# Editing an antibody Fv against a minor tail protein

The target, a minor tail protein or one domain of it: MENTEETLFLVGDEVEVVWSDSMRIEWIGFRATVMPWPEGEEQYEDGLLQNWLKPAYNRPDGFGMSEFMWPTKNLIKVG

The starting Fv: VH: QVQLLESGAVLARPGTSVKISCKASGFRIYFYPIHWVKQRPGQGLEWIGGNLASDDKTMYDPKFQGRVTITADTSTSTVFMELSSLRSEDTAVYYCARRDMSSFDYWGQGTLVTVSS VL: DIQMTQSPSSLSASVGDRVTITCKASQDISNVLSWYQQKPEKAPKSLIYYTNHLADGVPSRFSGSGSGTDYTLTISSLQPEDFATYYCLQLYGSPYTFGGGTKVEIK

Here is the predicted structure of the unmutated complex.
Amino acid sequence: MENTEETLFLVGDEVEVVWSDSMRIEWIGFRATVMPWPEGEEQYEDGLLQNWLKPAYNRPDGFGMSEFMWPTKNLIKVG
Amino acid sequence: QVQLLESGAVLARPGTSVKISCKASGFRIYFYPIHWVKQRPGQGLEWIGGNLASDDKTMYDPKFQGRVTITADTSTSTVFMELSSLRSEDTAVYYCARRDMSSFDYWGQGTLVTVSS
Amino acid sequence: DIQMTQSPSSLSASVGDRVTITCKASQDISNVLSWYQQKPEKAPKSLIYYTNHLADGVPSRFSGSGSGTDYTLTISSLQPEDFATYYCLQLYGSPYTFGGGTKVEIK
Repeated sequence: MENTEETLFLVGDEVEVVWSDSMRIEWIGFRATVMPWPEGEEQYEDGLLQNWLKPAYNRPDGFGMSEFMWPTKNLIKVG
Repeated sequence: QVQLLESGAVLARPGTSVKISCKASGFRIYFYPIHWVKQRPGQGLEWIGGNLASDDKTMYDPKFQGRVTITADTSTSTVFMELSSLRSEDTAVYYCARRDMSSFDYWGQGTLVTVSS
Repeated sequence: DIQMTQSPSSLSASVGDRVTITCKASQDISNVLSWYQQKPEKAPKSLIYYTNHLADGVPSRFSGSGSGTDYTLTISSLQPEDFATYYCLQLYGSPYTFGGGTKVEIK
């Protein structure tokens, strides 16, 4: 079975959430900026390459929304 | 499987402190805030505070500010809540819960703290 | 602080009944409202997030609605396993606040 290469987003890229693997579908269409991945943390979860994202929109409470993790396969580059 | 496992029940005297642990499995606490919720016997749910280890960001309800400390150890996937200067009204079950953007989607089993004079 | 007023505080119902529980926020919480079910001596269980999205494994007889300050949990046909206490929670603004709870009892 051949390995496939995944598209990498660069820090500062603008992305859009196009899918959710969970029931949290209210985030589809959300815009975000790719942030540096935390040093020392593995960037794969369940075999999926993850991205650390900062939302393009302010939420009234940024505690759980200031930055979040999302898999590459569920994002597209915009702009 | 996402799970939160809390430490066992505690019997404490007034004026002492208690430290409760919440061990996470199936996810990394670096990326998900862990919150603490109090429930007195026969009463409703009350938010205490929360921590996001990635930002070292901690928030507390002002009612608990100064008596509660929430910390995390990412190397052991464990979040702690320490409550000091215990009073009889601190007798309650204390839950840890994972915040997933718009909800608390997974909860620990609860830790009963009993404060007796 | 955002106050959550949940009503009724208790209700008695029969299996098959339609049950409606409401939460009113003291200010607009922009749909950042979730619902939880709690049975005696058990941890709360997530039912509904972001006003109207069912949590994983929750039966379709549960539904949520609302906007702004007014939110509703509905059980379309009450089942024996639904006798429990229900809480709403706003995660819009710190300090986060629960409604006072609604105990649903068998008639």

The site is mostly loop. On the target, S22 to R24 lead into helical I25 and E26, a second stretch runs from W37 to E45, and a third from R59 to E67, with W52 and M69 contributed by strands. Numbering is sequential along each chain and follows no antibody scheme.

All structures and outcomes here come from a structural model and remain unverified predictions. Each variant is compared with the template, the best design up to that point. The first template is the starting Fv, which the model cannot place on the target with confidence.

## VH G50Y

VH G50Y, in CDR-H2, is favored by the calculation. The Fv now takes a defined pose, although the tyrosine only grazes target G64. So little contact does not explain the gain; the ring may act indirectly, by shaping the neighboring loops. This variant becomes the template.

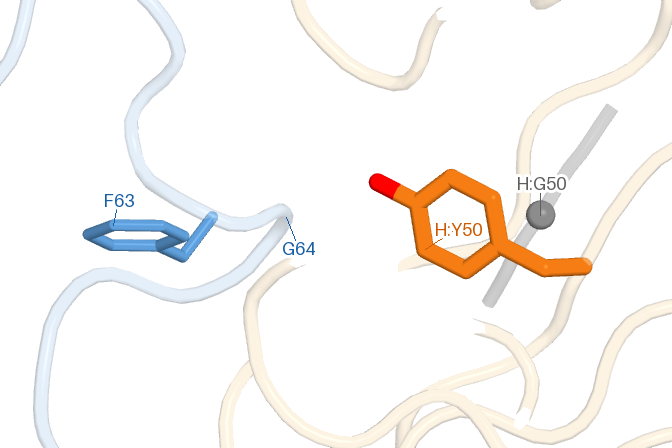
VH G50Y near target F63 and G64, with the old side chain gray, the new one orange and target residues blue. Here and below, any dashes link polar atoms that lie close in one sampled model; the description keeps to bonds found in a majority of the models.

## VH Y30F and VH R99Q

Together, VH Y30F in CDR-H1 and VH R99Q in CDR-H3 are predicted to be neutral. Without its hydroxyl, the ring at VH 30 still lies against target P38 and E41. Glutamine keeps the arginine's hydrogen bond to the backbone of target F63 but gives up the packing on that residue, and VH F31 loses target P38. In this pose, a neutral donor seems able to do much of the arginine's job. The template is unchanged.

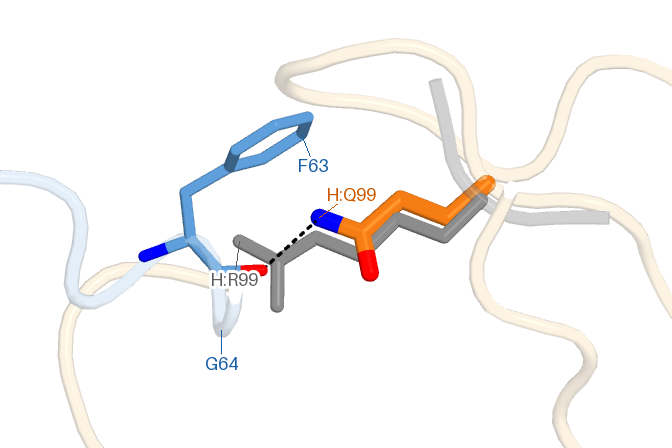
VH R99Q beside target F63 and G64.

## VH Y50G and VH M101G

The reversion VH Y50G, combined with VH M101G in CDR-H3, is expected to enhance affinity. Methionine rested against target R24, W27, F63 and F68, whereas glycine only brushes R24 and E26. VH 50 stays marginal, now near target F63.

The surrounding contacts reorganize. VH D100 gains a hydrogen bond to target S22, VL Y50 trades its bond to target R59 for packing on I25, and VL Y96 meets target D61. VL Y49 loses its bond to the target M23 backbone, and VH F31 leaves target P38. Removing bulk plausibly lets CDR-H3 seat differently. This is the new template, and since it differs from the start only by VH M101G, that edit suffices for a defined pose.

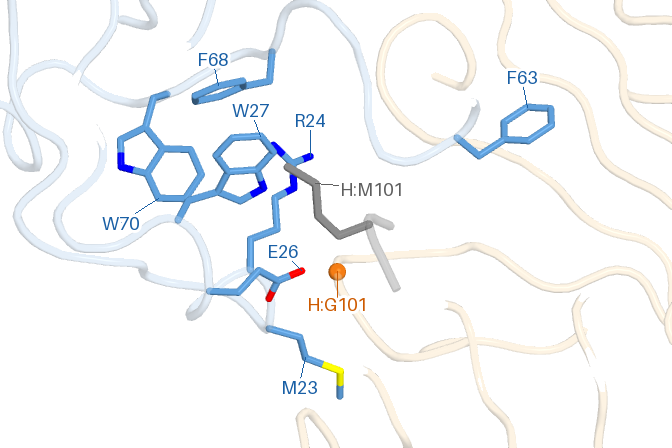
VH M101G among target M23, R24, E26, W27, F63, F68 and W70.

## VH R99D

VH R99D is computed to be strongly unfavorable. In this template the arginine forms a salt bridge with target D61, and with aspartate no reliable pose remains. The likely cause is a carboxylate facing another carboxylate, a much harsher change than the earlier glutamine. Arginine stays.

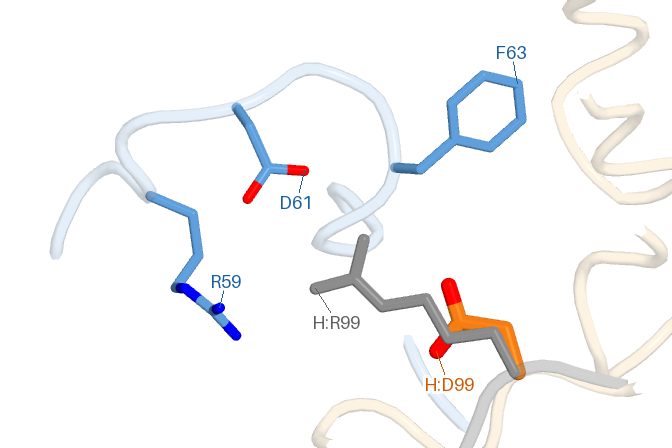
VH R99D laid onto the template's pose, with target R59, D61 and F63.

## VH Y32G and VH G101F

Pairing VH Y32G in CDR-H1 with VH G101F is predicted to be highly deleterious, and the model no longer settles on a pose. The tyrosine had only slight contact with target R24, E45 and M69, but may support its own loop. Phenylalanine may crowd the space beside target R24 and E26. Either could be responsible, and neither is kept.

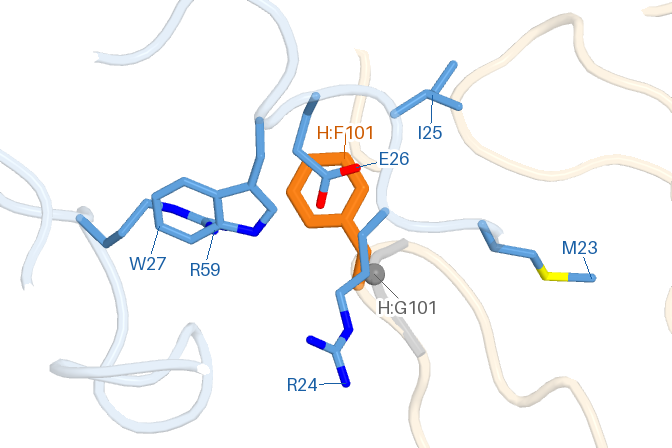
VH G101F laid onto the template's pose, with target M23, R24, I25, E26, W27 and R59.

## VL Y49D

The framework edit VL Y49D is expected to reduce affinity. Tyrosine covers target M23 and I25; aspartate keeps only M23 and brings its charge close to target E26. VH D105 also loses M23, and a new hydrogen bond from VH S102 to E26 does not compensate. This hydrophobic patch with an acidic edge appears better served by the ring, which is retained.

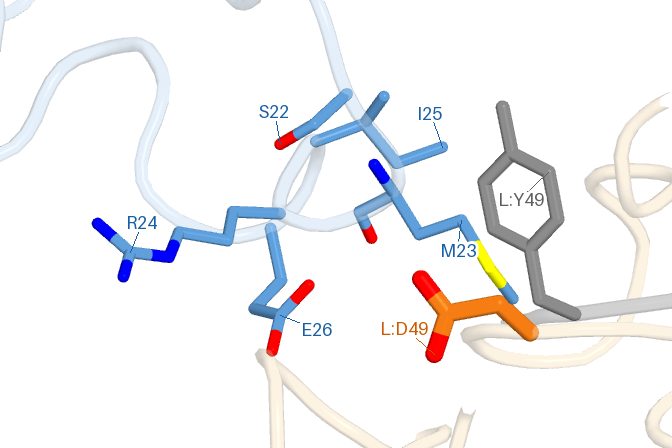
VL Y49D against target S22, M23, R24, I25 and E26.

## VL A55K

VL A55K, in CDR-L2, makes essentially no difference to the calculation. Alanine just reaches target M23, and lysine finds no lasting partner, probably because the position lies at the rim. The hydrogen bond from VH D100 to target S22 disappears with no evident net cost. The template keeps alanine.

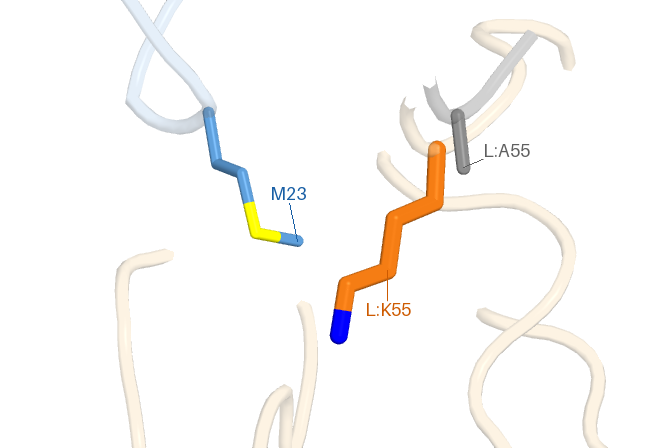
VL A55K near target M23.

## VH Y30F and VH M59I

VH Y30F with VH M59I in CDR-H2 is strongly favored by the calculation. Phenylalanine keeps target P38 and E41 and adds W52, a natural partner for a nonpolar ring. Isoleucine sits on target F63 as methionine did, with a stiffer, branched side chain.

Nearby, VH K57 gains a hydrogen bond to the target F63 backbone, and VH D55 settles on target S66, though close to acidic E67. The salt bridge from VH R99 to target D61 goes, as does the packing of VH L52 on target M65 and VL Y92 on target P60. VH Y30F was earlier part of a neutral pair on another template, so the credit cannot be divided. Both edits enter the template.

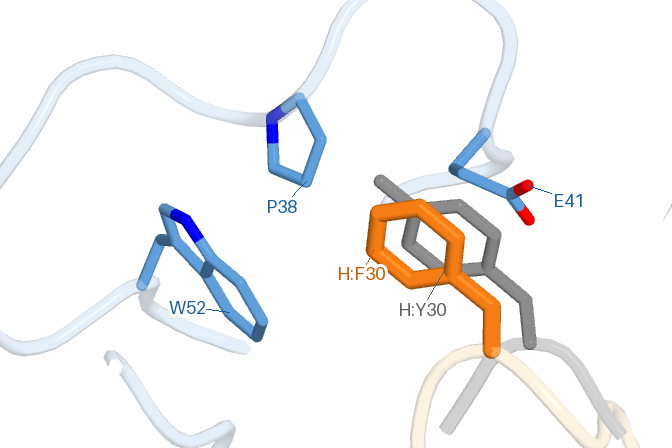
VH Y30F with target P38, E41 and W52.

## VH L52D and VL Y96F

VH L52D in CDR-H2 and VL Y96F in CDR-L3 are jointly expected to reduce affinity sharply. Aspartate still contacts target F63, as leucine did, and gains a salt bridge with target R59. Phenylalanine, lacking the hydroxyl, loses the hydrogen bond to the target D61 backbone.

VH R99 picks up a salt bridge with target E26 and VH H35 reaches F63, but VH D55 leaves target S66 and VH K57 loses its bond to the F63 backbone. The new ion pairs apparently cannot pay for lost backbone bonds and a charge beside an aromatic ring. Both edits are dropped.

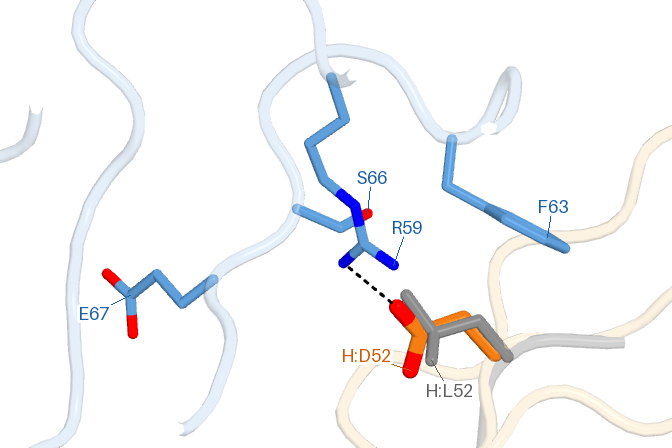
VH L52D with target R59, F63, S66 and E67.

## VH F31M and VL A55Y

The calculation strongly disfavors VH F31M, in CDR-H1, combined with VL A55Y. Phenylalanine nestles among target W37, E41, W52 and M69, while methionine contacts only E45 and M69. The new tyrosine does pack against target M23, but hydrogen bonds from VH K57 to target S66 and from the VH S102 backbone to target E26 are lost. Giving up the ring between the tryptophans is the more plausible cause, though it is not tested alone. The template stands.

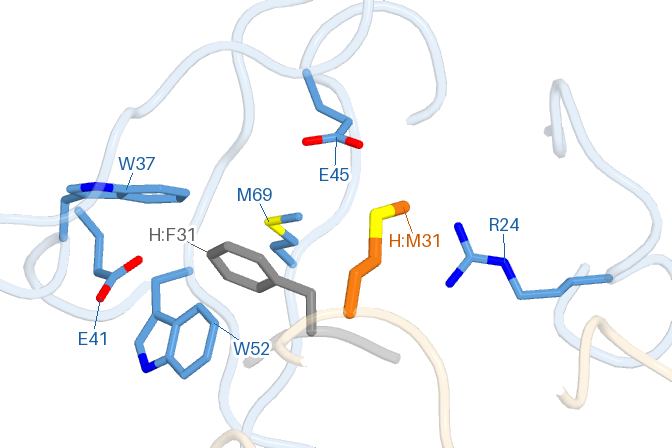
VH F31M among target R24, W37, E41, E45, W52 and M69.

## VH G50Q and VH G101L

VH G50Q with VH G101L is computed to be very unfavorable. Glutamine hardly reaches target G64, while leucine presses against target R24, E26, W27 and F63, and the pose shifts. VH L52 moves from target F63 to M65, and VH R99 engages F63. VH P33 loses F63, and VH F30 loses target W52.

This recalls the earlier arrangement with methionine at VH 101, suggesting that bulk there buys local contact at the expense of the wider fit. The glutamine may contribute too. Both glycines remain.

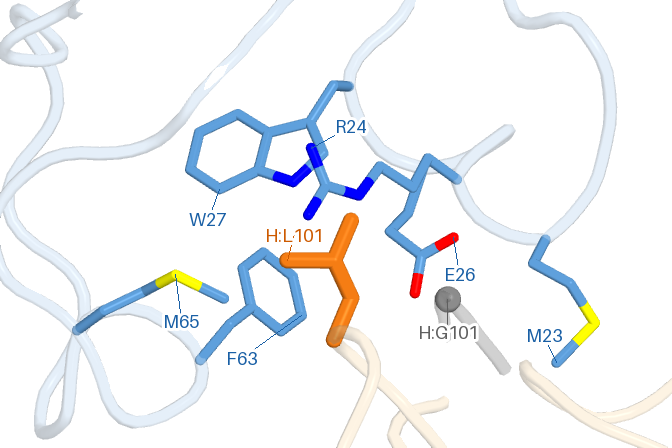
VH G101L among target M23, R24, E26, W27, F63 and M65.

## VH K57E

VH K57E, in CDR-H2, is predicted to be deleterious. Glutamate preserves the packing on target F63 and a hydrogen bond to S66, but loses the bond to the F63 backbone, presumably because a carboxylate cannot donate to a carbonyl. It also adds negative charge opposite an acidic target. VH H35 gains contact with F63, yet lysine remains the choice.

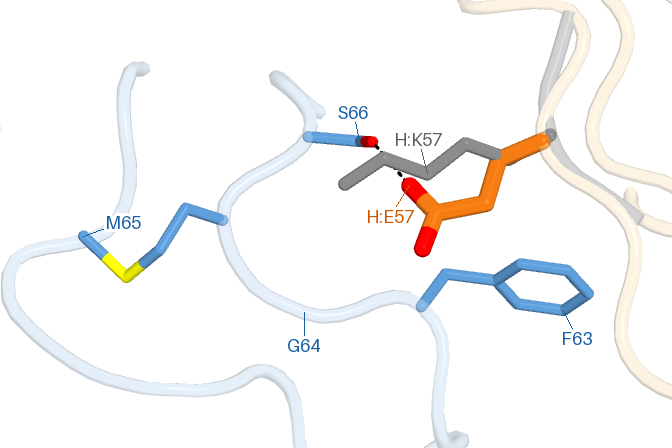
VH K57E beside target F63, G64, M65 and S66.

## VH Y32N and VH I59V

VH Y32N together with VH I59V is heavily disfavored by the calculation, leaving no dependable pose. Valine shortens a side chain that rests on target F63, and asparagine replaces a ring that only skims target E45 and M69. Both variants lacking VH Y32 lose the pose, which hints at a structural role, but each carries a second edit. The template is retained.

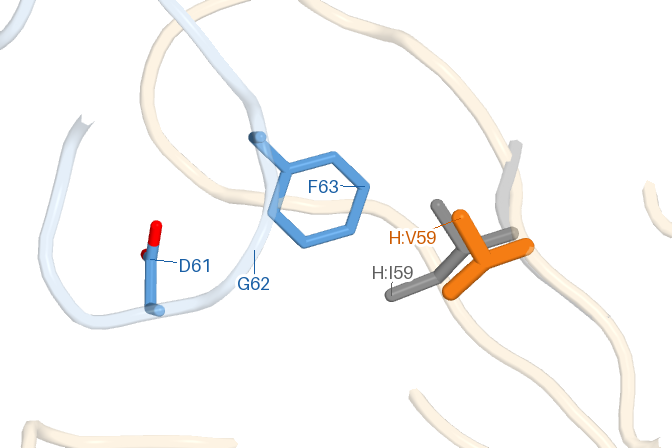
VH I59V laid onto the template's pose, with target D61, G62 and F63.

## VH S54T and VH S102L

VH S54T in CDR-H2 plus VH S102L in CDR-H3 is expected to reduce affinity greatly, and the placement becomes uncertain. VH S54 lies against target W52, and VH S102 bonds to target E26 through its backbone. Leucine could in principle keep that bond, so crowding or altered loop geometry at either position is a reasonable guess. Both serines stay.

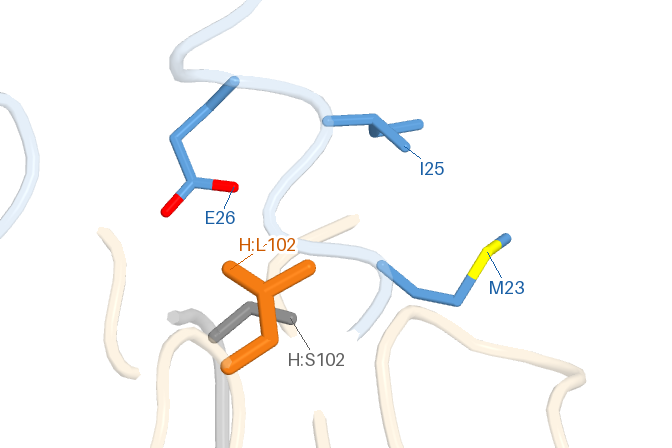
VH S102L near target M23, I25 and E26.

## VL Y92R

VL Y92R, in CDR-L3, is predicted to be neutral. Tyrosine has only a glancing contact with target P60, and arginine makes no persistent one. A positive charge seems to bring little without a partner in reach, so the edit is not adopted.

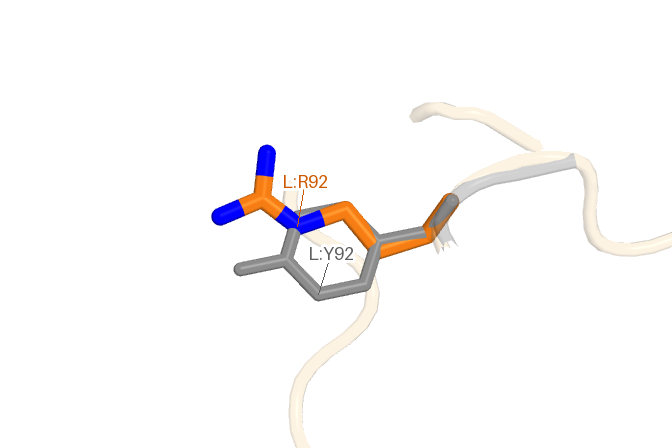
VL Y92R, with no target residue close enough to be drawn.

## What the target wants from a binder

The best design carries VH Y30F, M59I and M101G. It has a confidently modelled interface and is strongly favored over the start.

Its sequence: VH: QVQLLESGAVLARPGTSVKISCKASGFRIFFYPIHWVKQRPGQGLEWIGGNLASDDKTIYDPKFQGRVTITADTSTSTVFMELSSLRSEDTAVYYCARRDGSSFDYWGQGTLVTVSS VL: DIQMTQSPSSLSASVGDRVTITCKASQDISNVLSWYQQKPEKAPKSLIYYTNHLADGVPSRFSGSGSGTDYTLTISSLQPEDFATYYCLQLYGSPYTFGGGTKVEIK

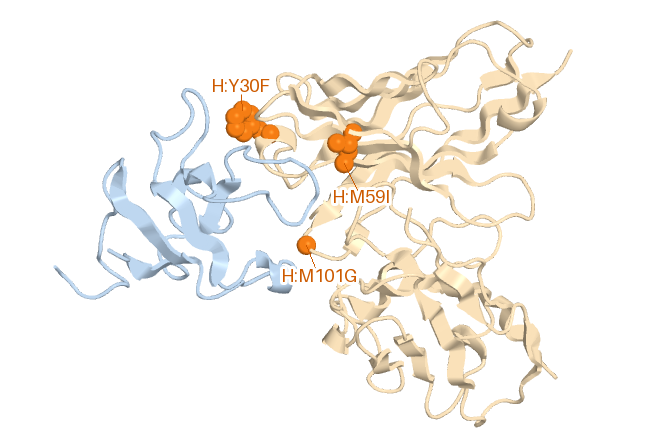
The final complex, with the target pale blue, the binder pale orange and side chains that differ from the start as orange spheres.

The predictions favor aromatic rings at VH 30 and 31, against the target surface around W37, P38 and W52. Beside them VH R28, never edited, forms salt bridges with target E41 and E45. Target F63 is best met by nonpolar VH P33, L52 and I59, with hydrogen-bond donors for the backbone of its loop: VH K57 to F63, and VH R99 and VL Y96 to D61.

Along target S22 to E26, the model prefers a compact CDR-H3, with glycine at VH 101 and serine at VH 102, while VH D100 pairs with target R24. VL Y49, Y50 and H53 cover target I25, and VL Y49 and VH D105 contact M23.

The clearest things to avoid, each tested alone, are acidic side chains at VH 57, VH 99 and VL 49. Paired edits also argue, less firmly, against bulk at VH 54, 101 and 102 and against replacing VH F31 or Y32. Positive charges at the rim, at VL 55 or VL 92, bring no predicted benefit.